# Reshaping a minibinder against a TetR-type protein

The surface covered by the binder was a mostly helical patch of an HTH tetR-type domain-containing protein, where charged side chains lay among alanine, threonine and leucine residues. The binder was a helical miniprotein of 86 residues. All structures and outcomes described here were computed, and none was checked by experiment.

Target sequence: MPRVSREQADKNRAVIEAASARLFKEHGLNGVSVVDIMATAGLTHGGFYGHFESKDELAAIACAQAFEESVTRWRALTRDGADEQSLIDALAKHYLNPAQRDRPGLSCAAAGFAVDVGREAADKPIRGAYLRGIRSMIDVLMSFSSARRSRKVRQRAIARLSMLIGALTLARAVRDDPLSDEILASAREALHADIA

Starting binder sequence: MSEREERDLRFFLSFFRAVVAVAEKEGKEGELREFLREVANAKSLESKIGKVYYFGSMFQNDPRLALPLEEYKKFDRELDEERRRR

Computed backbone of the complex, before any changes:
Amino acid sequence: MPRVSREQADKNRAVIEAASARLFKEHGLNGVSVVDIMATAGLTHGGFYGHFESKDELAAIACAQAFEESVTRWRALTRDGADEQSLIDALAKHYLNPAQRDRPGLSCAAAGFAVDVGREAADKPIRGAYLRGIRSMIDVLMSFSSARRSRKVRQRAIARLSMLIGALTLARAVRDDPLSDEILASAREALHADIA
Amino acid sequence: MSEREERDLRFFLSFFRAVVAVAEKEGKEGELREFLREVANAKSLESKIGKVYYFGSMFQNDPRLALPLEEYKKFDRELDEERRRR
């Protein structure tokens, strides 16, 4: 029946997208094959081209979905916050910690895709997906402020995002040294002290 | 208690139970302890559900969490729509 077949096809597509987002974040865009993605999804690799035209298309879709999940997690985390300081503190506490550092495949899309996307050619569709995702995360950070959306509110949001991503990325790069924990702690402290 | 509050409470309890079970299986004792503290300290049912989602999303590939993680997305959308109607 067409509706049952379409429903199963939509589920298979979603599983491929989730598997690819995790694998790309864990191993980089060039470290993951279509065969690996389909095996991780539990599907035959012959079905890939029924869902996607290319690995590049899938990477952009997976990136966009990973950002949607990251934004959802940020909103879920920050529901109790009554003021900007408490919202930033909650986010810094839960973003800059060993769990996020040690499991890149299950963590923030912004940090997870940044370096690989930066290496992609300008015409690759993941470049646009990443940009739109970063804009969405800036919007979340701007929403923490009760002030009108101004240039200063935006500048602070961008700076905070940069610190969150940068600290997590650096901490991952040196994860087997005590400096890793020091980077995470220093960034959390800096975000806590960042009061307008 | 309203019908919506009863539904949200049932969702919270089933989702919370599932996430705890997965976290225990994964050996995440320290993270689980902090999660439990945060749920206990959250001031509203909506905030408690959010904490469960945040922690549970760390295990998003576990099939036991597929349905409740998807159900949370509907819950989040409903809250966002309510905010916009103001």

At the start, binder helix 3 lay against target Thr72, Arg73, Ala76, Leu77 and His94, while helix 4 reached target Arg75 and Arg79. Each trial altered the working design, meaning the best binder up to that point, and was compared with it.

## 1. Lys43Arg and Asn61Glu

Lys43Arg with Asn61Glu deserves a look, because the pair improved predicted binding. Both positions lay in binder loops. Arg43 kept the lysine's backbone hydrogen bond to target Asp80. Asn61 had only grazed target Arg22, whereas Glu61 rested against it and formed a salt bridge. That charge pair was a plausible source of the gain, although neither change was tried alone. Both were carried forward.

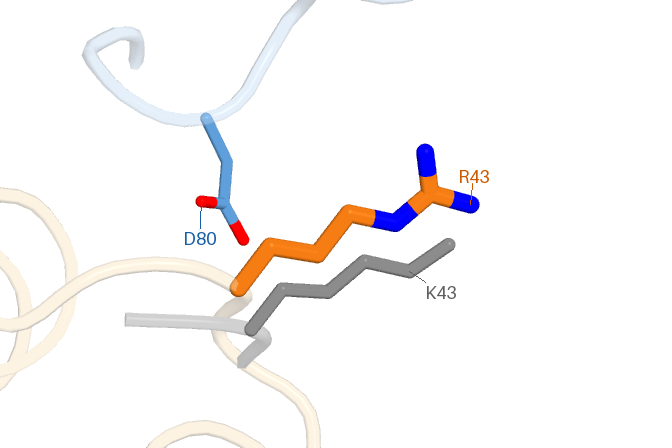
Lys43Arg beside target Asp80, with the old side chain in gray, the new one in orange and the target residue in blue. Each close-up shows one of several predicted models, with close polar atoms joined by dashes; the text goes by what most predictions agree on, which may be fewer bonds.

## 2. Tyr54Val, Glu61Tyr and Asp76Glu

Consider Tyr54Val, Glu61Tyr and Asp76Glu. Predicted affinity fell far below that of the working design, and no reliable bound arrangement emerged. Binder Tyr54 had contacted target Arg73, Leu77 and His94, while binder Glu61 and Asp76 had formed salt bridges with target arginines. Disturbing any of these could have been responsible.

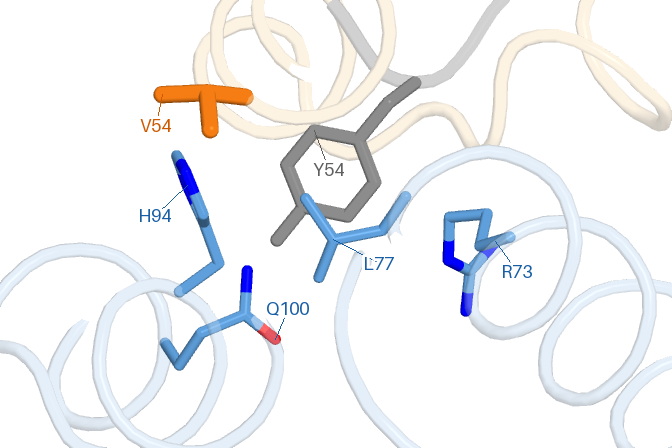
Tyr54Val laid onto the earlier pose, with target Arg73, Leu77, His94 and Gln100.

## 3. Arg43Leu

Carrying Arg43Leu, the binder was predicted to bind far worse and could not be placed with confidence. Binder Arg43 had bonded to target Asp80 through its backbone, which leucine could also offer, so that contact did not explain the loss. A positive side chain may have suited the acidic neighbor better than a hydrophobic one.

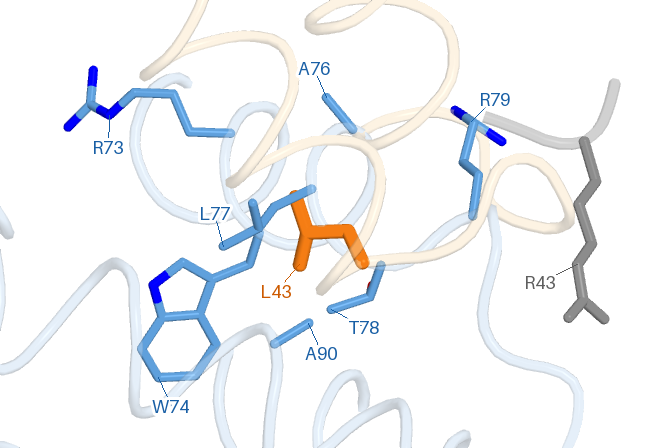
Arg43Leu laid onto the earlier pose, with target residues including Trp74, Leu77, Thr78 and Arg79.

## 4. Ser44Trp, Met58Val and Asp76Glu

Ser44Trp, Met58Val and Asp76Glu merit attention, because together they severely impaired modelled binding. The binder's placement became uncertain. Its Ser44 and Met58 had only brushed the target, whereas its Asp76, on helix 4, had paired with target Arg75 and Arg79. Glutamate's extra length may have spoiled that geometry, but the other changes could also have done the damage.

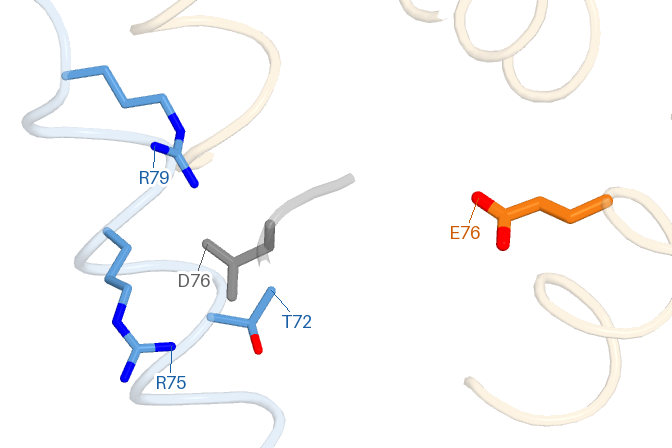
Asp76Glu laid onto the earlier pose, with target Thr72, Arg75 and Arg79.

## 5. Ser47Thr and Tyr54Gly

Take Ser47Thr with Tyr54Gly. Expected affinity dropped sharply, leaving no dependable pose. Binder Ser47 had hydrogen-bonded to target Asp80, and threonine added a methyl group there. Glycine removed the ring that had covered target Arg73 and Leu77, and it also tends to destabilize helices. It seemed the likelier cause, though the effects were not separated.

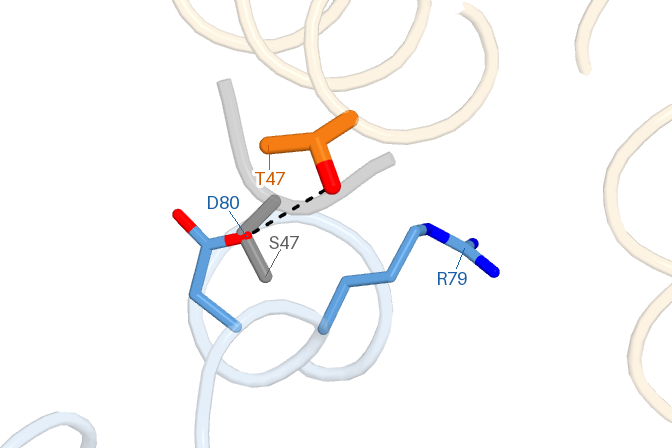
Ser47Thr with target Arg79 and Asp80.

## 6. Tyr53Phe

With Tyr53Phe, the binder was predicted to bind worse than the working design. On helix 3, phenylalanine lay against target Thr72, Arg73 and Ala76 just as tyrosine had. Elsewhere, target Arg75 gained a salt bridge from binder Asp80 but also an unfavorable neighbor in binder Arg84. These mixed shifts left the value of the hydroxyl unexplained, and tyrosine stayed.

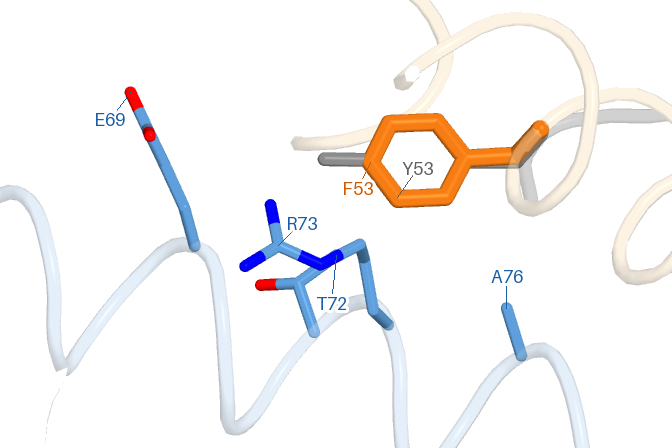
Tyr53Phe with target Glu69, Thr72, Arg73 and Ala76.

## 7. Asp80Glu

Asp80Glu, on binder helix 4, is worth examining, because it strengthened computed binding. The aspartate had scarcely reached target Arg75, but glutamate settled against it in a salt bridge. Since the charge was unchanged, the extra methylene probably supplied the necessary reach. Glu80 joined the working design.

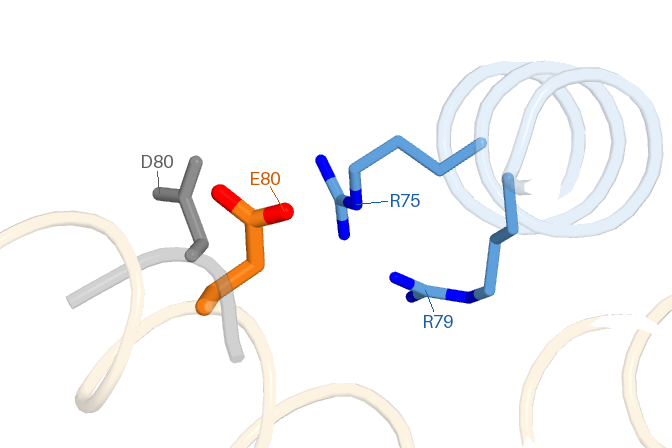
Binder Asp80Glu with target Arg75 and Arg79.

## 8. Gly50Arg

Consider Gly50Arg, which lowered predicted affinity. The helix 3 glycine had hardly met target Ala76, while arginine pressed against it and hydrogen-bonded to the backbone of target Arg75. However, binder Glu34 and Glu38 lost their salt bridges to target Lys93, and Glu38 lost its bond to target His94. Making room for the larger side chain apparently cost more than it returned.

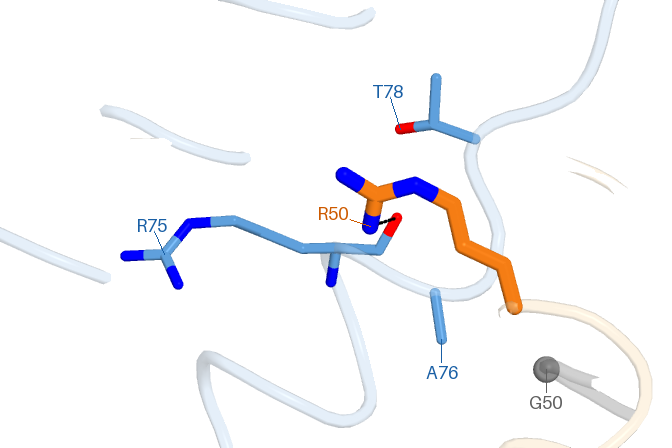
Gly50Arg with target Arg75, Ala76 and Thr78.

## 9. Gln60Glu and Leu79Gln

Bearing Gln60Glu and Leu79Gln, the binder was expected to bind less well. Its loop residue 60 still touched target Leu106, but now placed a negative charge near target Glu69. Binder Gln79 retained the leucine's contact with target Arg79, though with a more polar side chain. Repulsion, poorer hydrophobic packing or both may have contributed.

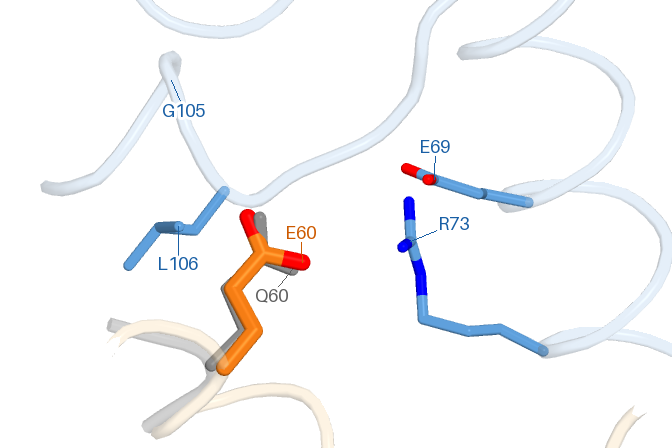
Gln60Glu with target Glu69, Arg73, Gly105 and Leu106.

## 10. Arg43Ile and Asp76Gln

Arg43Ile with Asp76Gln deserves attention, because the pair greatly weakened predicted binding. No trustworthy pose remained. Isoleucine removed a positive charge near target Asp80, and glutamine neutralized the partner of target Arg75 and Arg79. Lost charge complementarity was a reasonable interpretation at either site.

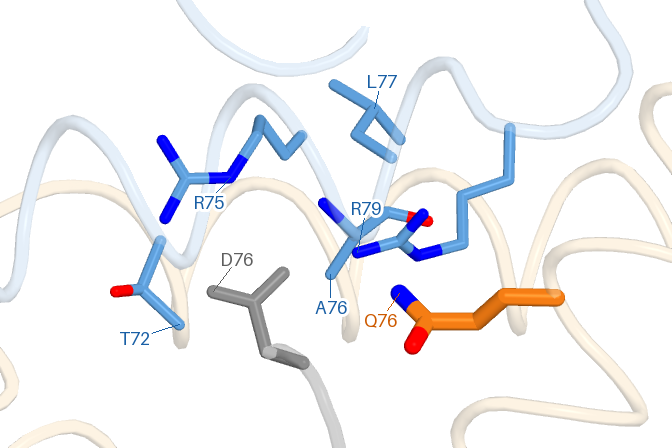
Asp76Gln laid onto the earlier pose, with target Thr72, Arg75, Ala76, Leu77 and Arg79.

## 11. Lys51Gln, Tyr54Leu and Ser57Trp

Take Lys51Gln, Tyr54Leu and Ser57Trp, all on helix 3. Modelled affinity rose above that of the working design. Gln51 gave up the lysine's hydrogen bond to the backbone of target Leu77. Leu54 lost the tyrosine's contacts with target His94, but kept Arg73 and Leu77 and added Ala76.

Where Ser57 had rested only on target Arg73, Trp57 also covered Glu69 and hydrogen-bonded to the backbone of Leu106. Its broad ring and NH donor may have outweighed the losses, but the credit belonged to the set. All three changes were kept.

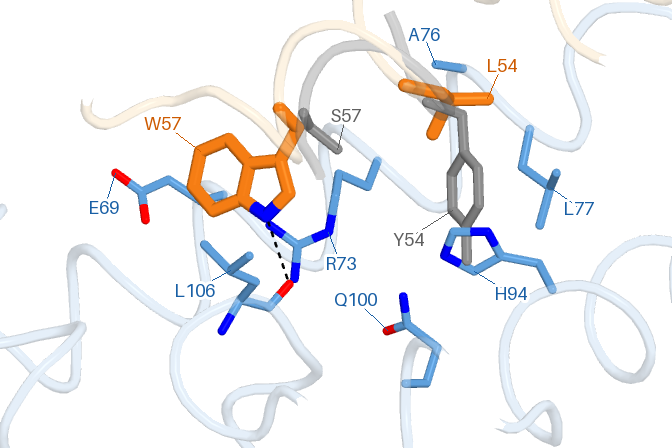
Tyr54Leu and Ser57Trp with target Glu69, Arg73, Ala76, Leu77, His94, Gln100 and Leu106.

## 12. Met58Lys, Asp76Tyr and Glu80Met

Carrying Met58Lys, Asp76Tyr and Glu80Met, the binder was predicted to bind much worse, and its pose shifted. Lys58 lost the methionine's contact with target Arg103, perhaps through repulsion. Tyr76 lay against target Thr72 and Ala76, while Met80 found no stable partner. Removing both acids erased their salt bridges to the target's arginines, which probably contributed.

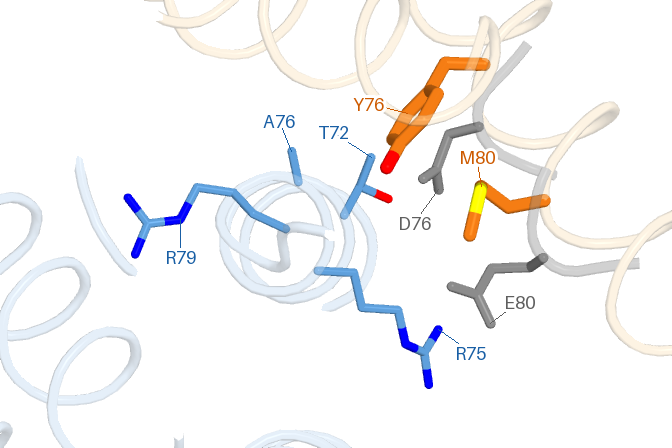
Asp76Tyr and Glu80Met with target Thr72, Arg75, Ala76 and Arg79.

## 13. Leu54Ile, Asp76Lys and Arg77Lys

Leu54Ile, Asp76Lys and Arg77Lys are worth a look, because they badly impaired computed binding. Ile54 traded contact with target Arg73 for His94. Neither lysine engaged the target steadily, so the salt bridges from binder Asp76 to target Arg75 and Arg79 disappeared, as did that from binder Arg77 to target Glu68. The charge reversal was the leading suspect, though it was not isolated.

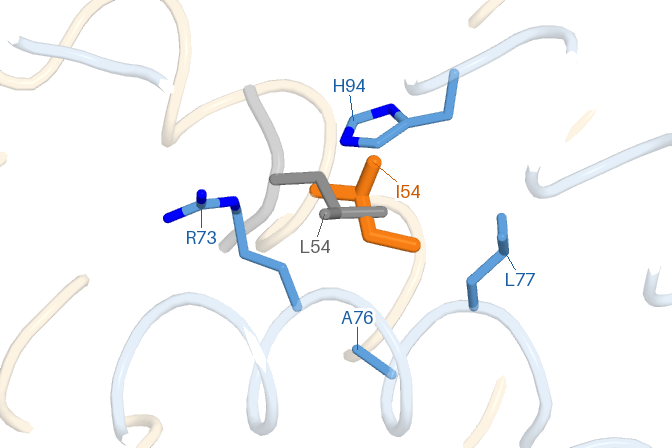
Leu54Ile with target Arg73, Ala76, Leu77 and His94.

## 14. Ser47Asp, Trp57His and Lys73Gln

Consider Ser47Asp, Trp57His and Lys73Gln. Predicted affinity fell steeply, and the binder adopted a different pose, with Asp47 on target Val35 and His57 on target Tyr49. In the earlier pose, aspartate would have faced the like charge of target Asp80, histidine would have covered less surface, and glutamine could not have kept the lysine's salt bridge to target Glu69. Any of these might have prompted the move.

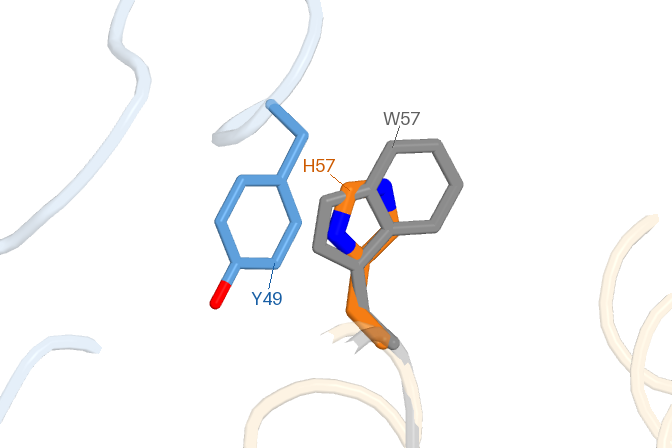
Trp57His beside target Tyr49, with the old binder laid onto the new pose.

## 15. Glu46Gln

With Glu46Gln, the binder was expected to bind about as well as the working design. Both side chains on helix 3 only skimmed target Arg79, suggesting that this charge mattered little. The change was not adopted.

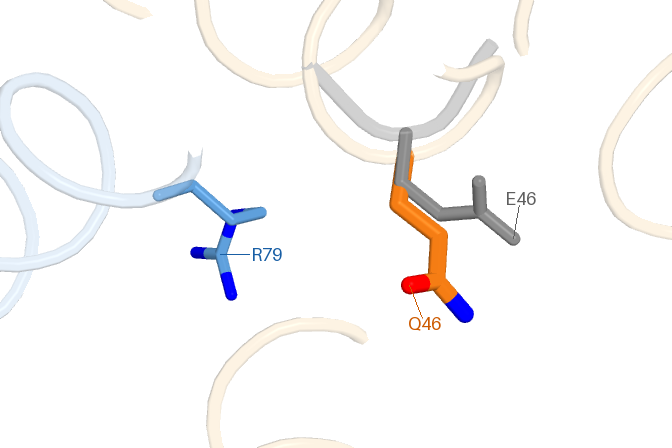
Glu46Gln with target Arg79.

## What the predictions favored

The best design came from trial 11 and was predicted to bind far better than the start, with a confidently modelled interface. It carried Lys43Arg, Lys51Gln, Tyr54Leu, Ser57Trp, Asn61Glu and Asp80Glu.

Final binder sequence: MSEREERDLRFFLSFFRAVVAVAEKEGKEGELREFLREVANARSLESKIGQVYLFGWMFQEDPRLALPLEEYKKFDRELEEERRRR

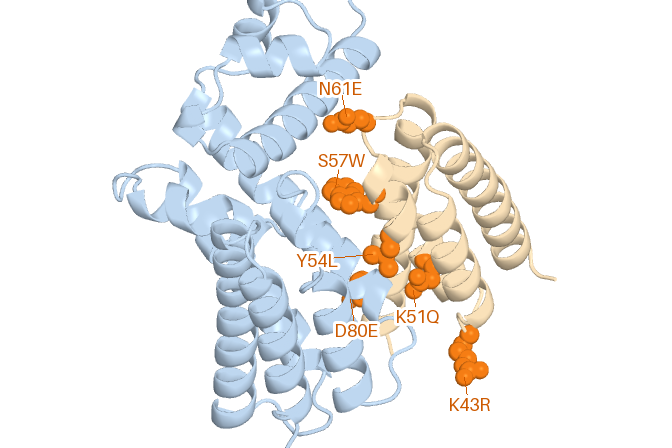
The final complex, with the target in pale blue, the binder in pale orange and side chains that differ from the start as orange spheres.

The predictions favored aromatic and hydrophobic side chains on helix 3, with binder Tyr53, Leu54 and Trp57 gathered around target Arg73. Around them, they favored complementary charges: binder Asp76 and Glu80 facing the target's Arg75 and Arg79 patch, Glu61 facing target Arg22, and Lys73 and Arg77 facing target Glu69 and Glu68. Near target Asp80, a basic residue at binder position 43 and a small hydrogen-bonding serine at 47 fitted well.

Single changes argued against leucine at binder position 43, arginine in place of Gly50 and removal of the Tyr53 hydroxyl. Combined changes argued, less directly, against replacing binder Asp76, putting glycine or a beta-branched residue at 54, and bringing acids at 47 or 60 close to the target's own.